A minibinder against Sphingobacterium adenylosuccinate lyase

The starting design is a 63-residue helical minibinder that lays its second and third helices against a mostly helical surface of adenylosuccinate lyase from Sphingobacterium. All structures and outcomes here are computed predictions, plausible but untested by experiment.

Target sequence: MPDKDNIELEKQIKRFLDVLKRNKQEYLSPIHSGKIDSRALFNLCFDYYDSNLPLHASWLLEKYVKAEPHQLQLLHADIITKLNDVRIEGSQRIFGNILICILDKRSNIVLNSDQEEIIIETIFNWMITPDKAVAVVANCFEILYYLSNKHSWVKEELAAQIEYFLKEGPPSIQSRGKKILSRIRKNI

Starting binder sequence: VRELKREAERLYERIERLYEARGIFEGLRVLERMYRKAMRSDSERDIEVLIDRMRVKERRVAQ

In silico complex, binder last:
């Protein structure tokens, strides 16, 4: 149920995103000043009432959590819980980038098995969607490869999906797939 | 569309049996998701993609 406070936050985010489109240097200013709550920004990524707001909020969220590792720590669990509700393909690319940051060992984020299961299920679902954008598929390869060392069935399933893309995918996906497949074969 | 779906159904059931015979139940989850998603579609392209993906899985599990 939409909240009146969420509607006002939407207006603030829209004005902020309009400023960002005009001046790239100012896009972090509201975050640094504390005018935009990271939780509110995260919630706007899923507010499908406005056709463009979720995508633009996702873009800003990625920049924010990459610049502020503490915020990645605070938000990672909720990001994973809502992962299956990322409906916009551009946002899937962006949340894929965020997941790669979460999975990077330098993040110091330790995931439980339920969280890993959500990621595995959602990322396979994105990857098996016909005609998925190259950038999303490339992120799917990377994410599933990170998880394949703990989940042997993921390793085999990823290899099978990559083999399909080597036959039917664009050249950039084929090139990425070959690299990942080589890593999988080396580590068997 | 109907003929492609019949081919996909036969292939799906064959792969499912291979996985079950080898005790590989976790891999069935992605197979089942691909199948259900494509079989709800009226697009021949979606069903052809499903069949192509399943043929790769069949070849790999047979090895």
């Amino acid at each position: 149920m939409p909240d009146k406070d969420n509607i006002e936050l939407e207006k603030q985010i829209k004005r902020f995103l309009d400023v960002l489109k005009r001046n790239k240097q100012e896009y972090l200013s509201p975050i640094h000043s504390g005018k935009i709550d990271s939780r509110a920004l995260f919630n706007l990524c899923f507010d499908y009432y406005d056709s463009n707001l979720p995508l633009h909020a996702s873009w800003l969220l990625e920049k924010y959590v990459k610049a502020e590792p503490h915020q990645l720590q605070l938000l990672h669990a909720d990001i994973i819980t809502k992962l299956n509700d990322v409906r916009i393909e551009g946002s899937q690319r962006i949340f894929g980038n965020i997941l790669i940051c979460i999975l990077d060992k330098r993040s110091n984020i330790v995931l439980n098995s339920d969280q890993e299961e959500i990621i595995i299920e959602t990322i396979f679902n994105w990857m098996i969607t016909p005609d998925k954008a190259v950038a999303v598929v490339a992120n799917c390869f990377e994410i599933l490869y990170y998880l394949s060392n703990k989940h042997s069935w993921v390793k085999e399933e990823l290899a099978a999906q990559i083999e399909y893309f080597l036959k039917e995918g664009p050249p950039s996906i084929q090139s990425r797939g070959k690299k990942i497949l080589s890593r999988i074969r080396k580590n068997i | 569309v109907r003929e492609l779906k019949r081919e996909a159904e036969r292939l799906y059931e064959r792969i499912e049996r291979l996985y079950e015979a080898r005790g590989i139940f976790e891999g069935l989850r992605v197979l089942e998701r691909m199948y259900r998603k494509a079989m709800r579609s009226d697009s021949e392209r979606d069903i052809e993609v499903l069949i192509d993906r399943m043929r790769v899985k069949e070849r790999r599990v047979a090895q």

On the binder's second helix, Glu26, Val30 and Met34 cover a patch formed by target Phe124, Ile128 and Trp153, while Arg29 and Arg33 pair with target Glu121. On the third helix, Arg53 and Val56 lie against target Tyr164, and Lys57, Arg59 and Arg60 meet a group of target glutamates, Glu156, Glu157 and Glu163. Every swap is made in the binder, and each trial builds on the running best, initially this design.

The first trial makes the swap Arg53Tyr, and the variant is predicted to bind the target worse. Arginine hydrogen-bonds to target Gln161 and rests on Tyr164. Tyrosine instead hydrogen-bonds to target Glu157 and lies against Ala160 and Gln161. These new contacts apparently cannot replace a long, positive side chain that reaches Tyr164 on an acidic surface.

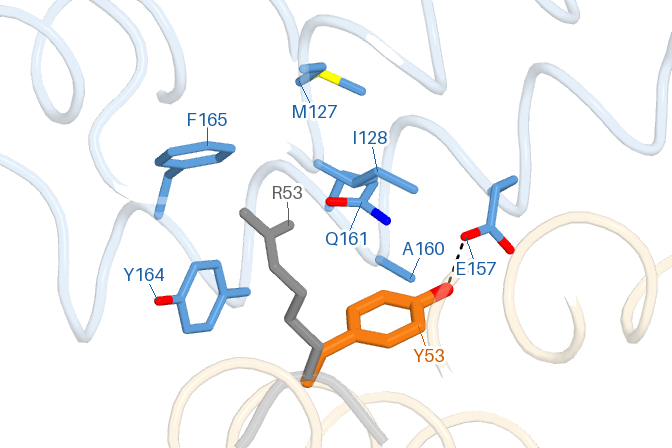
Arg53Tyr, with the old side chain in gray, the new one in orange, and target residues including Glu157, Gln161 and Tyr164 in blue. In every panel, a dashed line is a polar contact in that particular model; the text follows the consensus of the predictions, so the two can differ.

Incorporating Val49Leu and Arg53Met is expected to reduce affinity sharply. Val49 only grazes target Tyr164, and methionine keeps much of Arg53's reach without its charge or its hydrogen-bond donors for target Gln161. That loss may matter, but the model cannot place the variant reliably, and the two swaps cannot be judged separately.

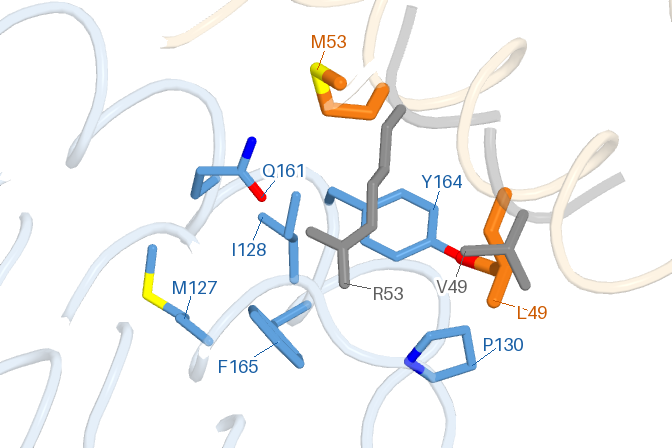
Arg53Met and Val49Leu near target Ile128, Pro130, Gln161 and Tyr164.

Per the model, binding after Asp46Met and Val56Phe moves downward relative to the running best. Met46 settles on target Pro130, which the aspartate hardly reached. Phe56 keeps valine's contacts with target Glu163 and Tyr164 but trades Ala160 for Lys167, and binder Val30 leaves target Trp153. The ring may be too bulky to let both helices sit as before.

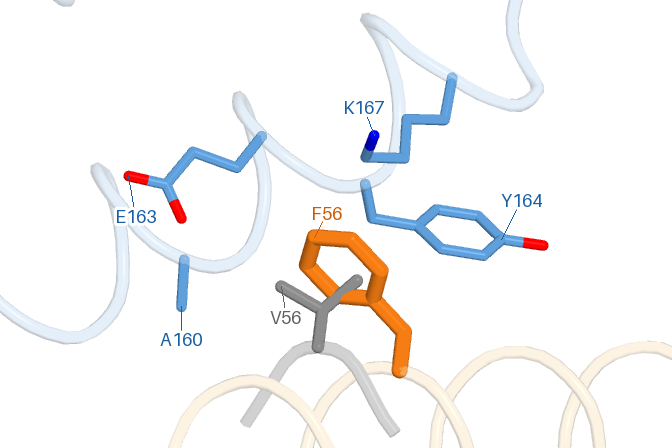
Val56Phe beside target Ala160, Glu163, Tyr164 and Lys167.

The variant with Arg45Lys and Val56Tyr is predicted to bind far worse, and no dependable arrangement of the complex emerges. Lysine keeps the charge with which Arg45 pairs with target Asp131, though with less reach. Tyrosine again puts a ring where valine fits against target Ala160, Glu163 and Tyr164, so crowding is a reasonable suspicion.

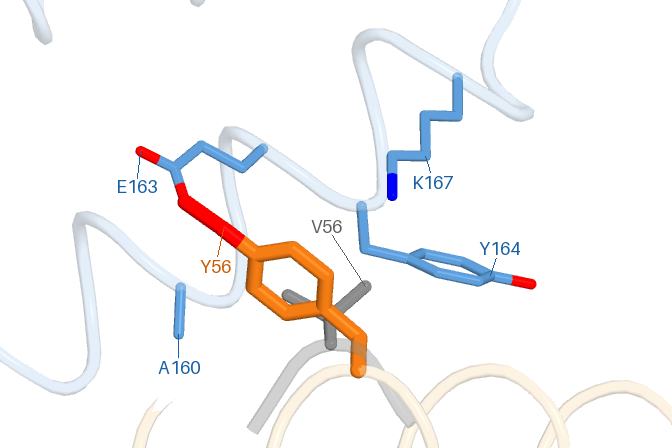
Val56Tyr with target Ala160, Glu163, Tyr164 and Lys167.

Introducing Arg45Thr and Lys57Gln greatly reduces predicted affinity. The old residues form salt bridges with target Asp131 and Glu157, respectively, and both replacements are neutral. Weaker attraction to the acidic site is plausible, but the binder's position is too uncertain to show what either new residue does.

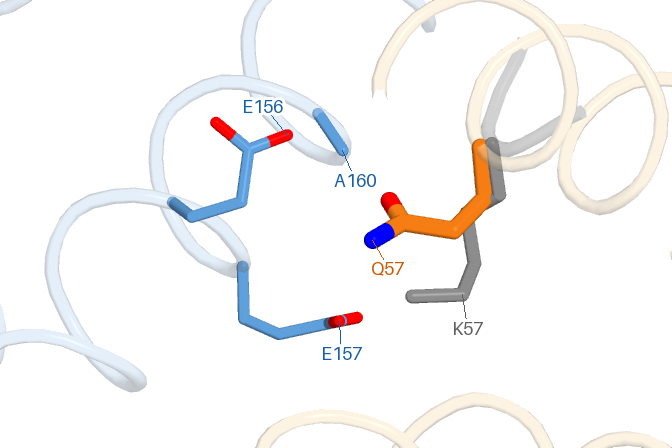
Lys57Gln, laid onto the earlier design's pose, near target Glu156, Glu157 and Ala160.

After Val30Leu and Arg59Glu, modelled binding falls. Leucine touches the same target residues as valine: Phe124, Trp153 and Glu157. The charge reversal at binder position 59 exchanges a salt bridge with target Glu163 for one with Lys167. Binder Val56 also loses target Glu163, and binder Lys37 replaces Arg33 at target Asn125. The new salt bridge may be a poor trade, although the larger leucine could also contribute.

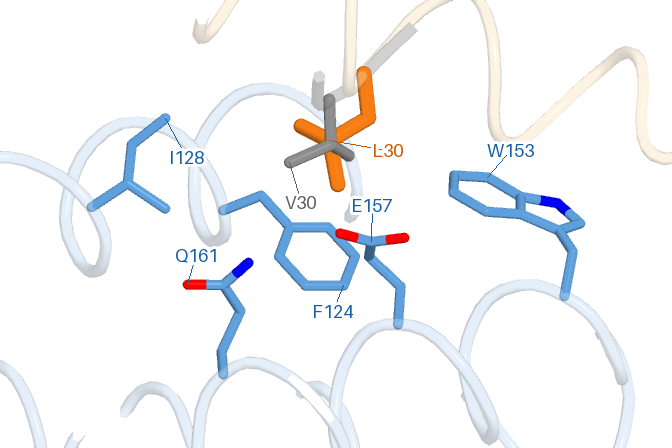
Val30Leu among target Phe124, Ile128, Trp153 and Glu157.

With Val30Ile and Arg60Glu, the design is computed to bind much worse and has no trustworthy placement. Isoleucine adds a little bulk against target Phe124 and Trp153. The more drastic change puts a negative charge where Arg60 paired with target Glu156 and Glu163, making repulsion the likelier explanation.

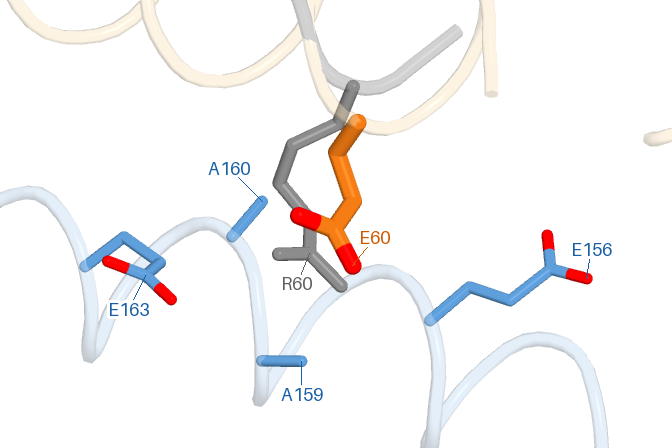
Arg60Glu facing target Glu156, Ala159, Ala160 and Glu163.

Incorporating Lys37Arg and Val56Ile is expected to boost affinity. Arg37 keeps lysine's hydrogen bond to target Thr129 and adds bonds to the side chain and backbone of Asn125. Ile56 lies against target Glu163 and Tyr164, though here it misses Ala160. Meanwhile binder Arg33 loses its hydrogen bond to target Asn125, and binder Arg45 its salt bridge to target Asp131. The gain could come from arginine's extra donors or from isoleucine's slightly larger branched surface. Both swaps pass into the running best.

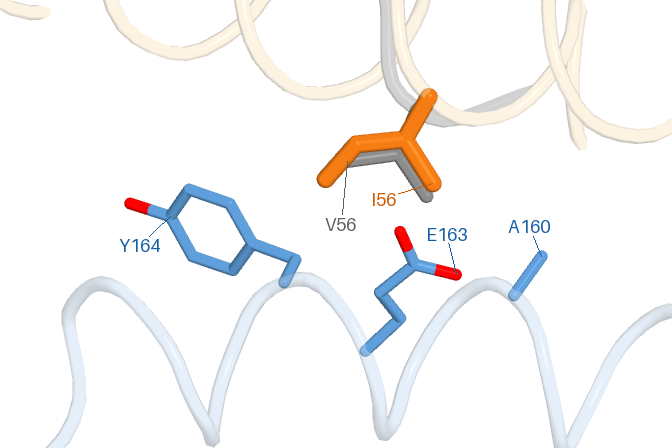
Val56Ile against target Ala160, Glu163 and Tyr164.

Per the model, binding after Arg53Val and Lys57Arg moves steeply downward. Valine is probably too short to lie along target Tyr164 as Arg53 does, whereas Arg57 retains the charge that paired lysine with target Glu157. Suspicion therefore falls on position 53, but there is no reliable structure to confirm it.

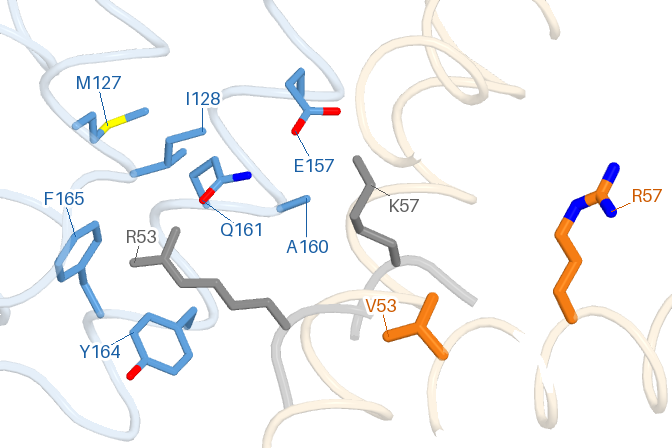
Arg53Val and Lys57Arg, laid onto the earlier design's pose, near target Glu157, Gln161 and Tyr164.

The Arg60His variant is predicted to bind far worse. Histidine still touches target Ala159 and Ala160, and it contacts and hydrogen-bonds to Glu163, but arginine's salt bridges to Glu156 and Glu163 are gone. New links from binder Tyr19 to target Glu157 and binder Arg22 to target Glu156 do not compensate. This lone swap suggests that the position needs length and charge, which a short, mostly neutral histidine lacks.

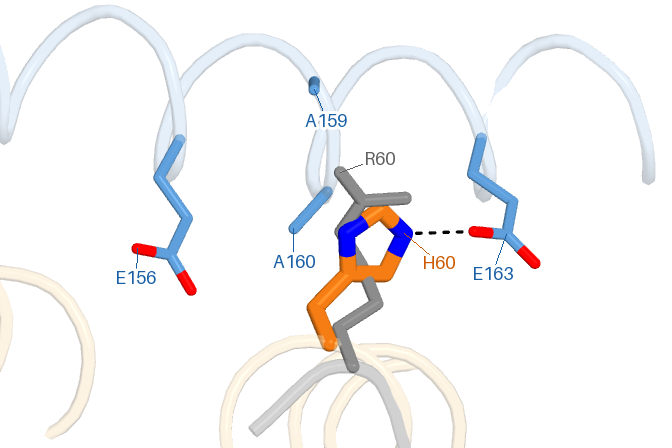
Arg60His beside target Glu156, Ala159, Ala160 and Glu163.

Combining Glu26Phe with Arg60His cuts predicted affinity heavily. Phenylalanine might in principle suit target Trp153, on which Glu26 rests, but the model finds no convincing fit for the complex. Nothing suggests that the ring offsets the loss of Arg60's salt bridges.

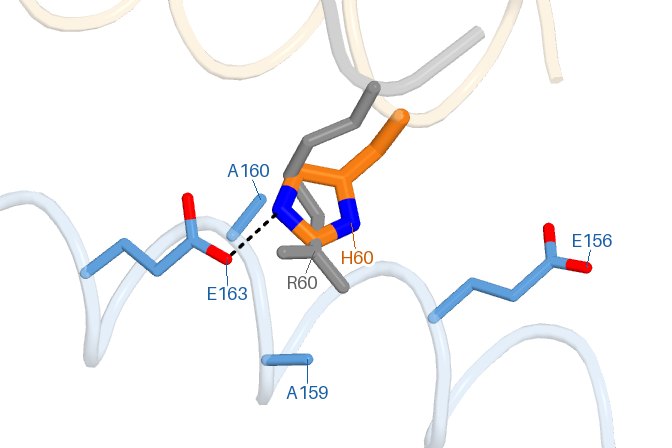
Arg60His in the double variant, with target Glu156, Ala159, Ala160 and Glu163.

After Gly27Arg and Lys57Asn, computed binding moves upward. Glycine, lacking a side chain, scarcely meets target Trp153 and Glu157. Arg27 lies across both, touches Glu156 and forms a salt bridge with Glu157. Asn57 gives up lysine's bridge to that same glutamate and only brushes the target. The second helix thus takes over the charge pairing and adds packing, which probably explains the gain. Both swaps are carried forward.

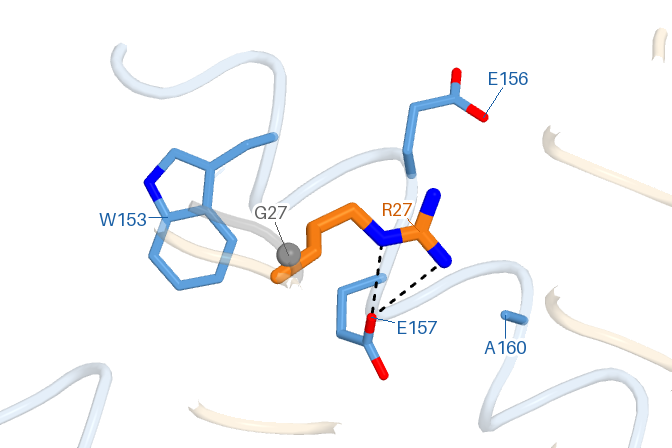
Gly27Arg near target Trp153, Glu156 and Glu157.

The variant carrying Val49Trp and Ile56Asn is expected to bind much worse. In the running best, both old residues touch target Tyr164, and Ile56 also meets Ala160 and Glu163. Tryptophan may crowd this spot, while polar asparagine removes hydrophobic surface. The variant cannot be positioned with confidence, so either or both may be responsible.

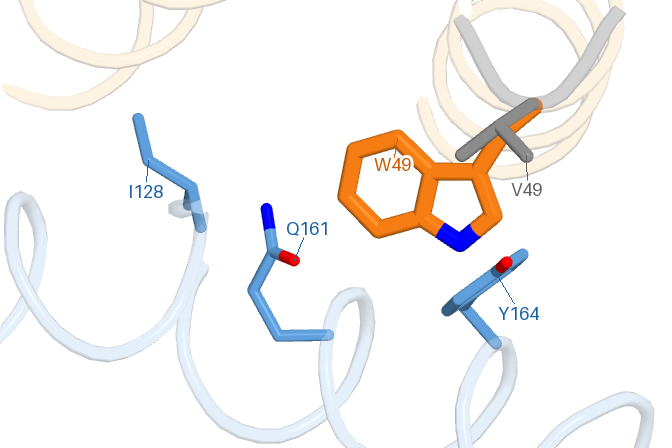
Val49Trp, laid onto the earlier design's pose, with target Ile128, Gln161 and Tyr164.

Incorporating Arg37Val raises predicted affinity. Arginine's hydrogen bonds to target Asn125 and Thr129 disappear, and valine only skims Ile128 and Pro130, so its own contacts do not explain the result. Binder Asp46 and Val49, however, now rest on target Pro130. A smaller residue may let the binder settle closer to this loop, even though Asp46 comes near the like charge of target Asp131. Val37 joins the running best.

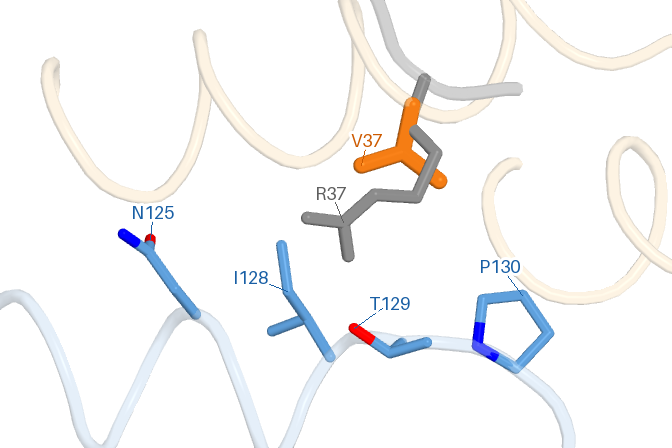
Arg37Val beside target Asn125, Ile128, Thr129 and Pro130.

Per the model, binding after Arg27Ala drops far below the running best. Alanine still touches target Trp153 but loses Glu156 and Glu157, including the salt bridge. Binder Asp46 and Val49 also come away from target Pro130. This swap isolates the value of Arg27 and suggests that its reach to the glutamates helps seat the whole binder.

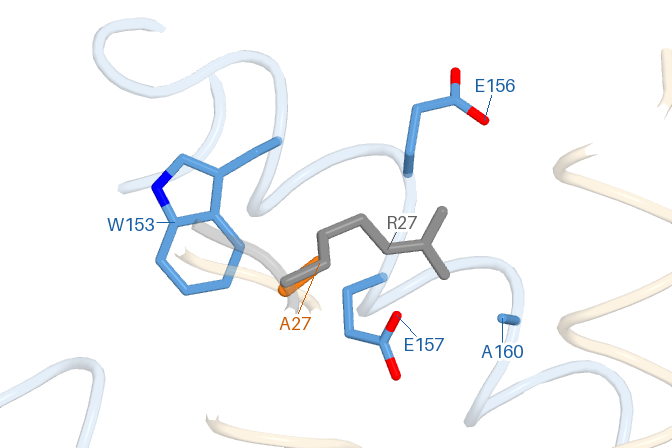
Arg27Ala with target Trp153, Glu156 and Glu157.

With Glu26Met and Arg60Val, the design is predicted to bind far worse. Met26 keeps the contact with target Trp153 and adds Glu117, Ile120 and Glu121. Val60 touches target Glu156 and Ala160 but loses arginine's salt bridge to Glu163. Binder Tyr19, Arg22 and Ile24 gain contacts, while Arg27 loses its packing against target Glu156 and Glu157 and binder Val30 leaves target Trp153. The binder seems to shift, perhaps because Arg60 no longer holds it.

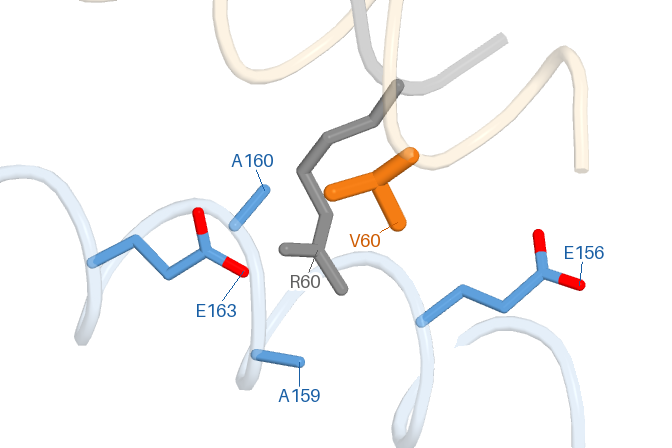
Arg60Val near target Glu156, Ala159, Ala160 and Glu163.

Introducing Arg53Trp and Arg60Val is expected to lower affinity greatly, and the binder's placement is unresolved. In the running best, Arg53 hydrogen-bonds to target Gln161 and the backbone of Met127 while lying against Ile128 and Tyr164. A rigid tryptophan is unlikely to reproduce that network, and valine cannot replace Arg60's pairing with target Glu163.

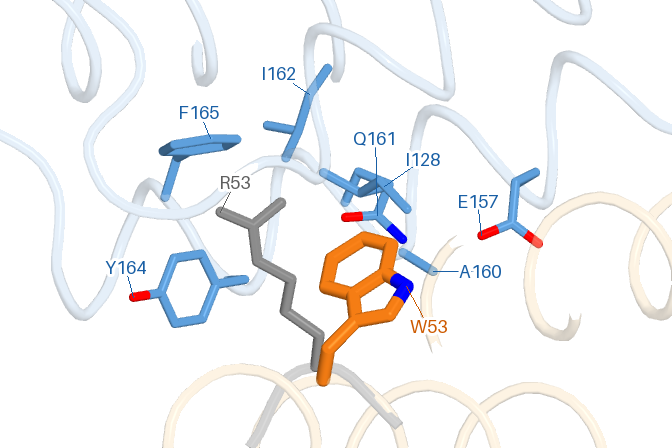
Arg53Trp, laid onto the earlier design's pose, among target Ile128, Gln161, Tyr164 and Phe165.

After Arg27Asn and Arg33Thr, modelled binding moves sharply downward. Asn27 offers target Glu157 only a hydrogen bond in place of arginine's salt bridge and broad packing. Thr33 stays on target Ile128 but loses Asn125 and the salt bridge with Glu121, and binder Arg53 loses its bond to target Gln161. Short neutral side chains appear to be poor substitutes, though the share of each swap is unknown.

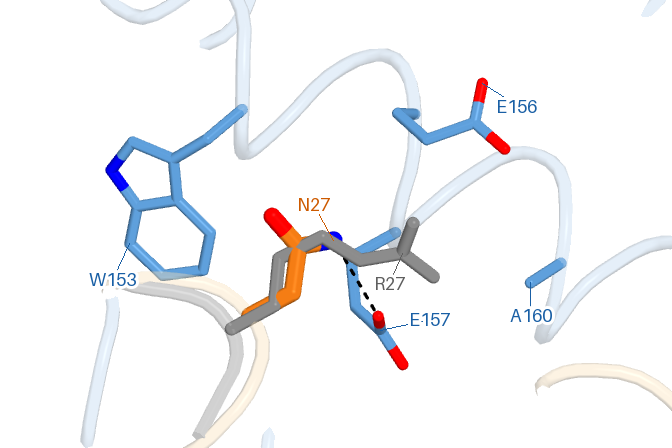
Arg27Asn beside target Trp153, Glu156 and Glu157.

The best design overall carries Gly27Arg, Lys37Val, Val56Ile and Lys57Asn. It is predicted to bind far better than the start, and its interface is modelled with confidence.

Final binder sequence: VRELKREAERLYERIERLYEARGIFERLRVLERMYRVAMRSDSERDIEVLIDRMRINERRVAQ

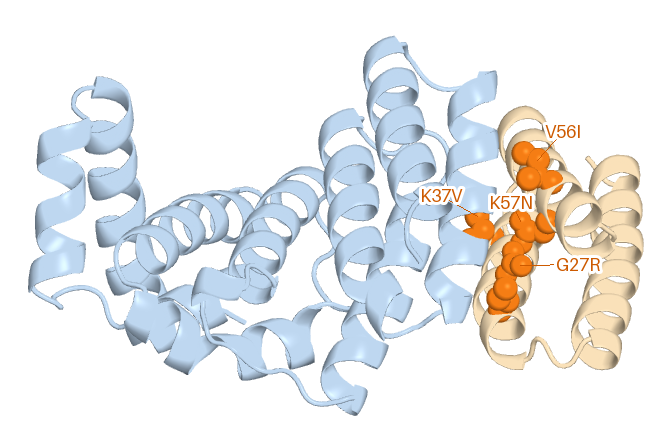
The whole final complex, with the target in pale blue, the binder in pale orange and the side chains that differ from the start as orange spheres.

The predictions favor a binder whose arginines both pack against this acidic target and bond to it. Single swaps support three such binder positions: Arg27 at target Trp153 and Glu157, Arg53 at target Gln161 and Tyr164, and Arg60 at target Ala160 and Glu163. Binder Arg29, Arg33, Arg45 and Arg59 add salt bridges, though none is tested alone.

Among these charges, the favored design has modest hydrophobic side chains: Val30 on target Phe124 and Trp153, and Val49 and Ile56 around target Tyr164. At binder position 37, a small valine is preferred to a hydrogen-bonding arginine. A neutral Asn57, which hydrogen-bonds to target Glu157 in the final model, is acceptable alongside Arg27. The predictions argue against replacing the arginines at 27, 53 and 60, even where new contacts appear in exchange. Less firmly, since the evidence comes from paired swaps, they discourage acidic residues facing target Glu163, aromatic or polar residues at binder position 56, and added bulk at positions 30 and 49.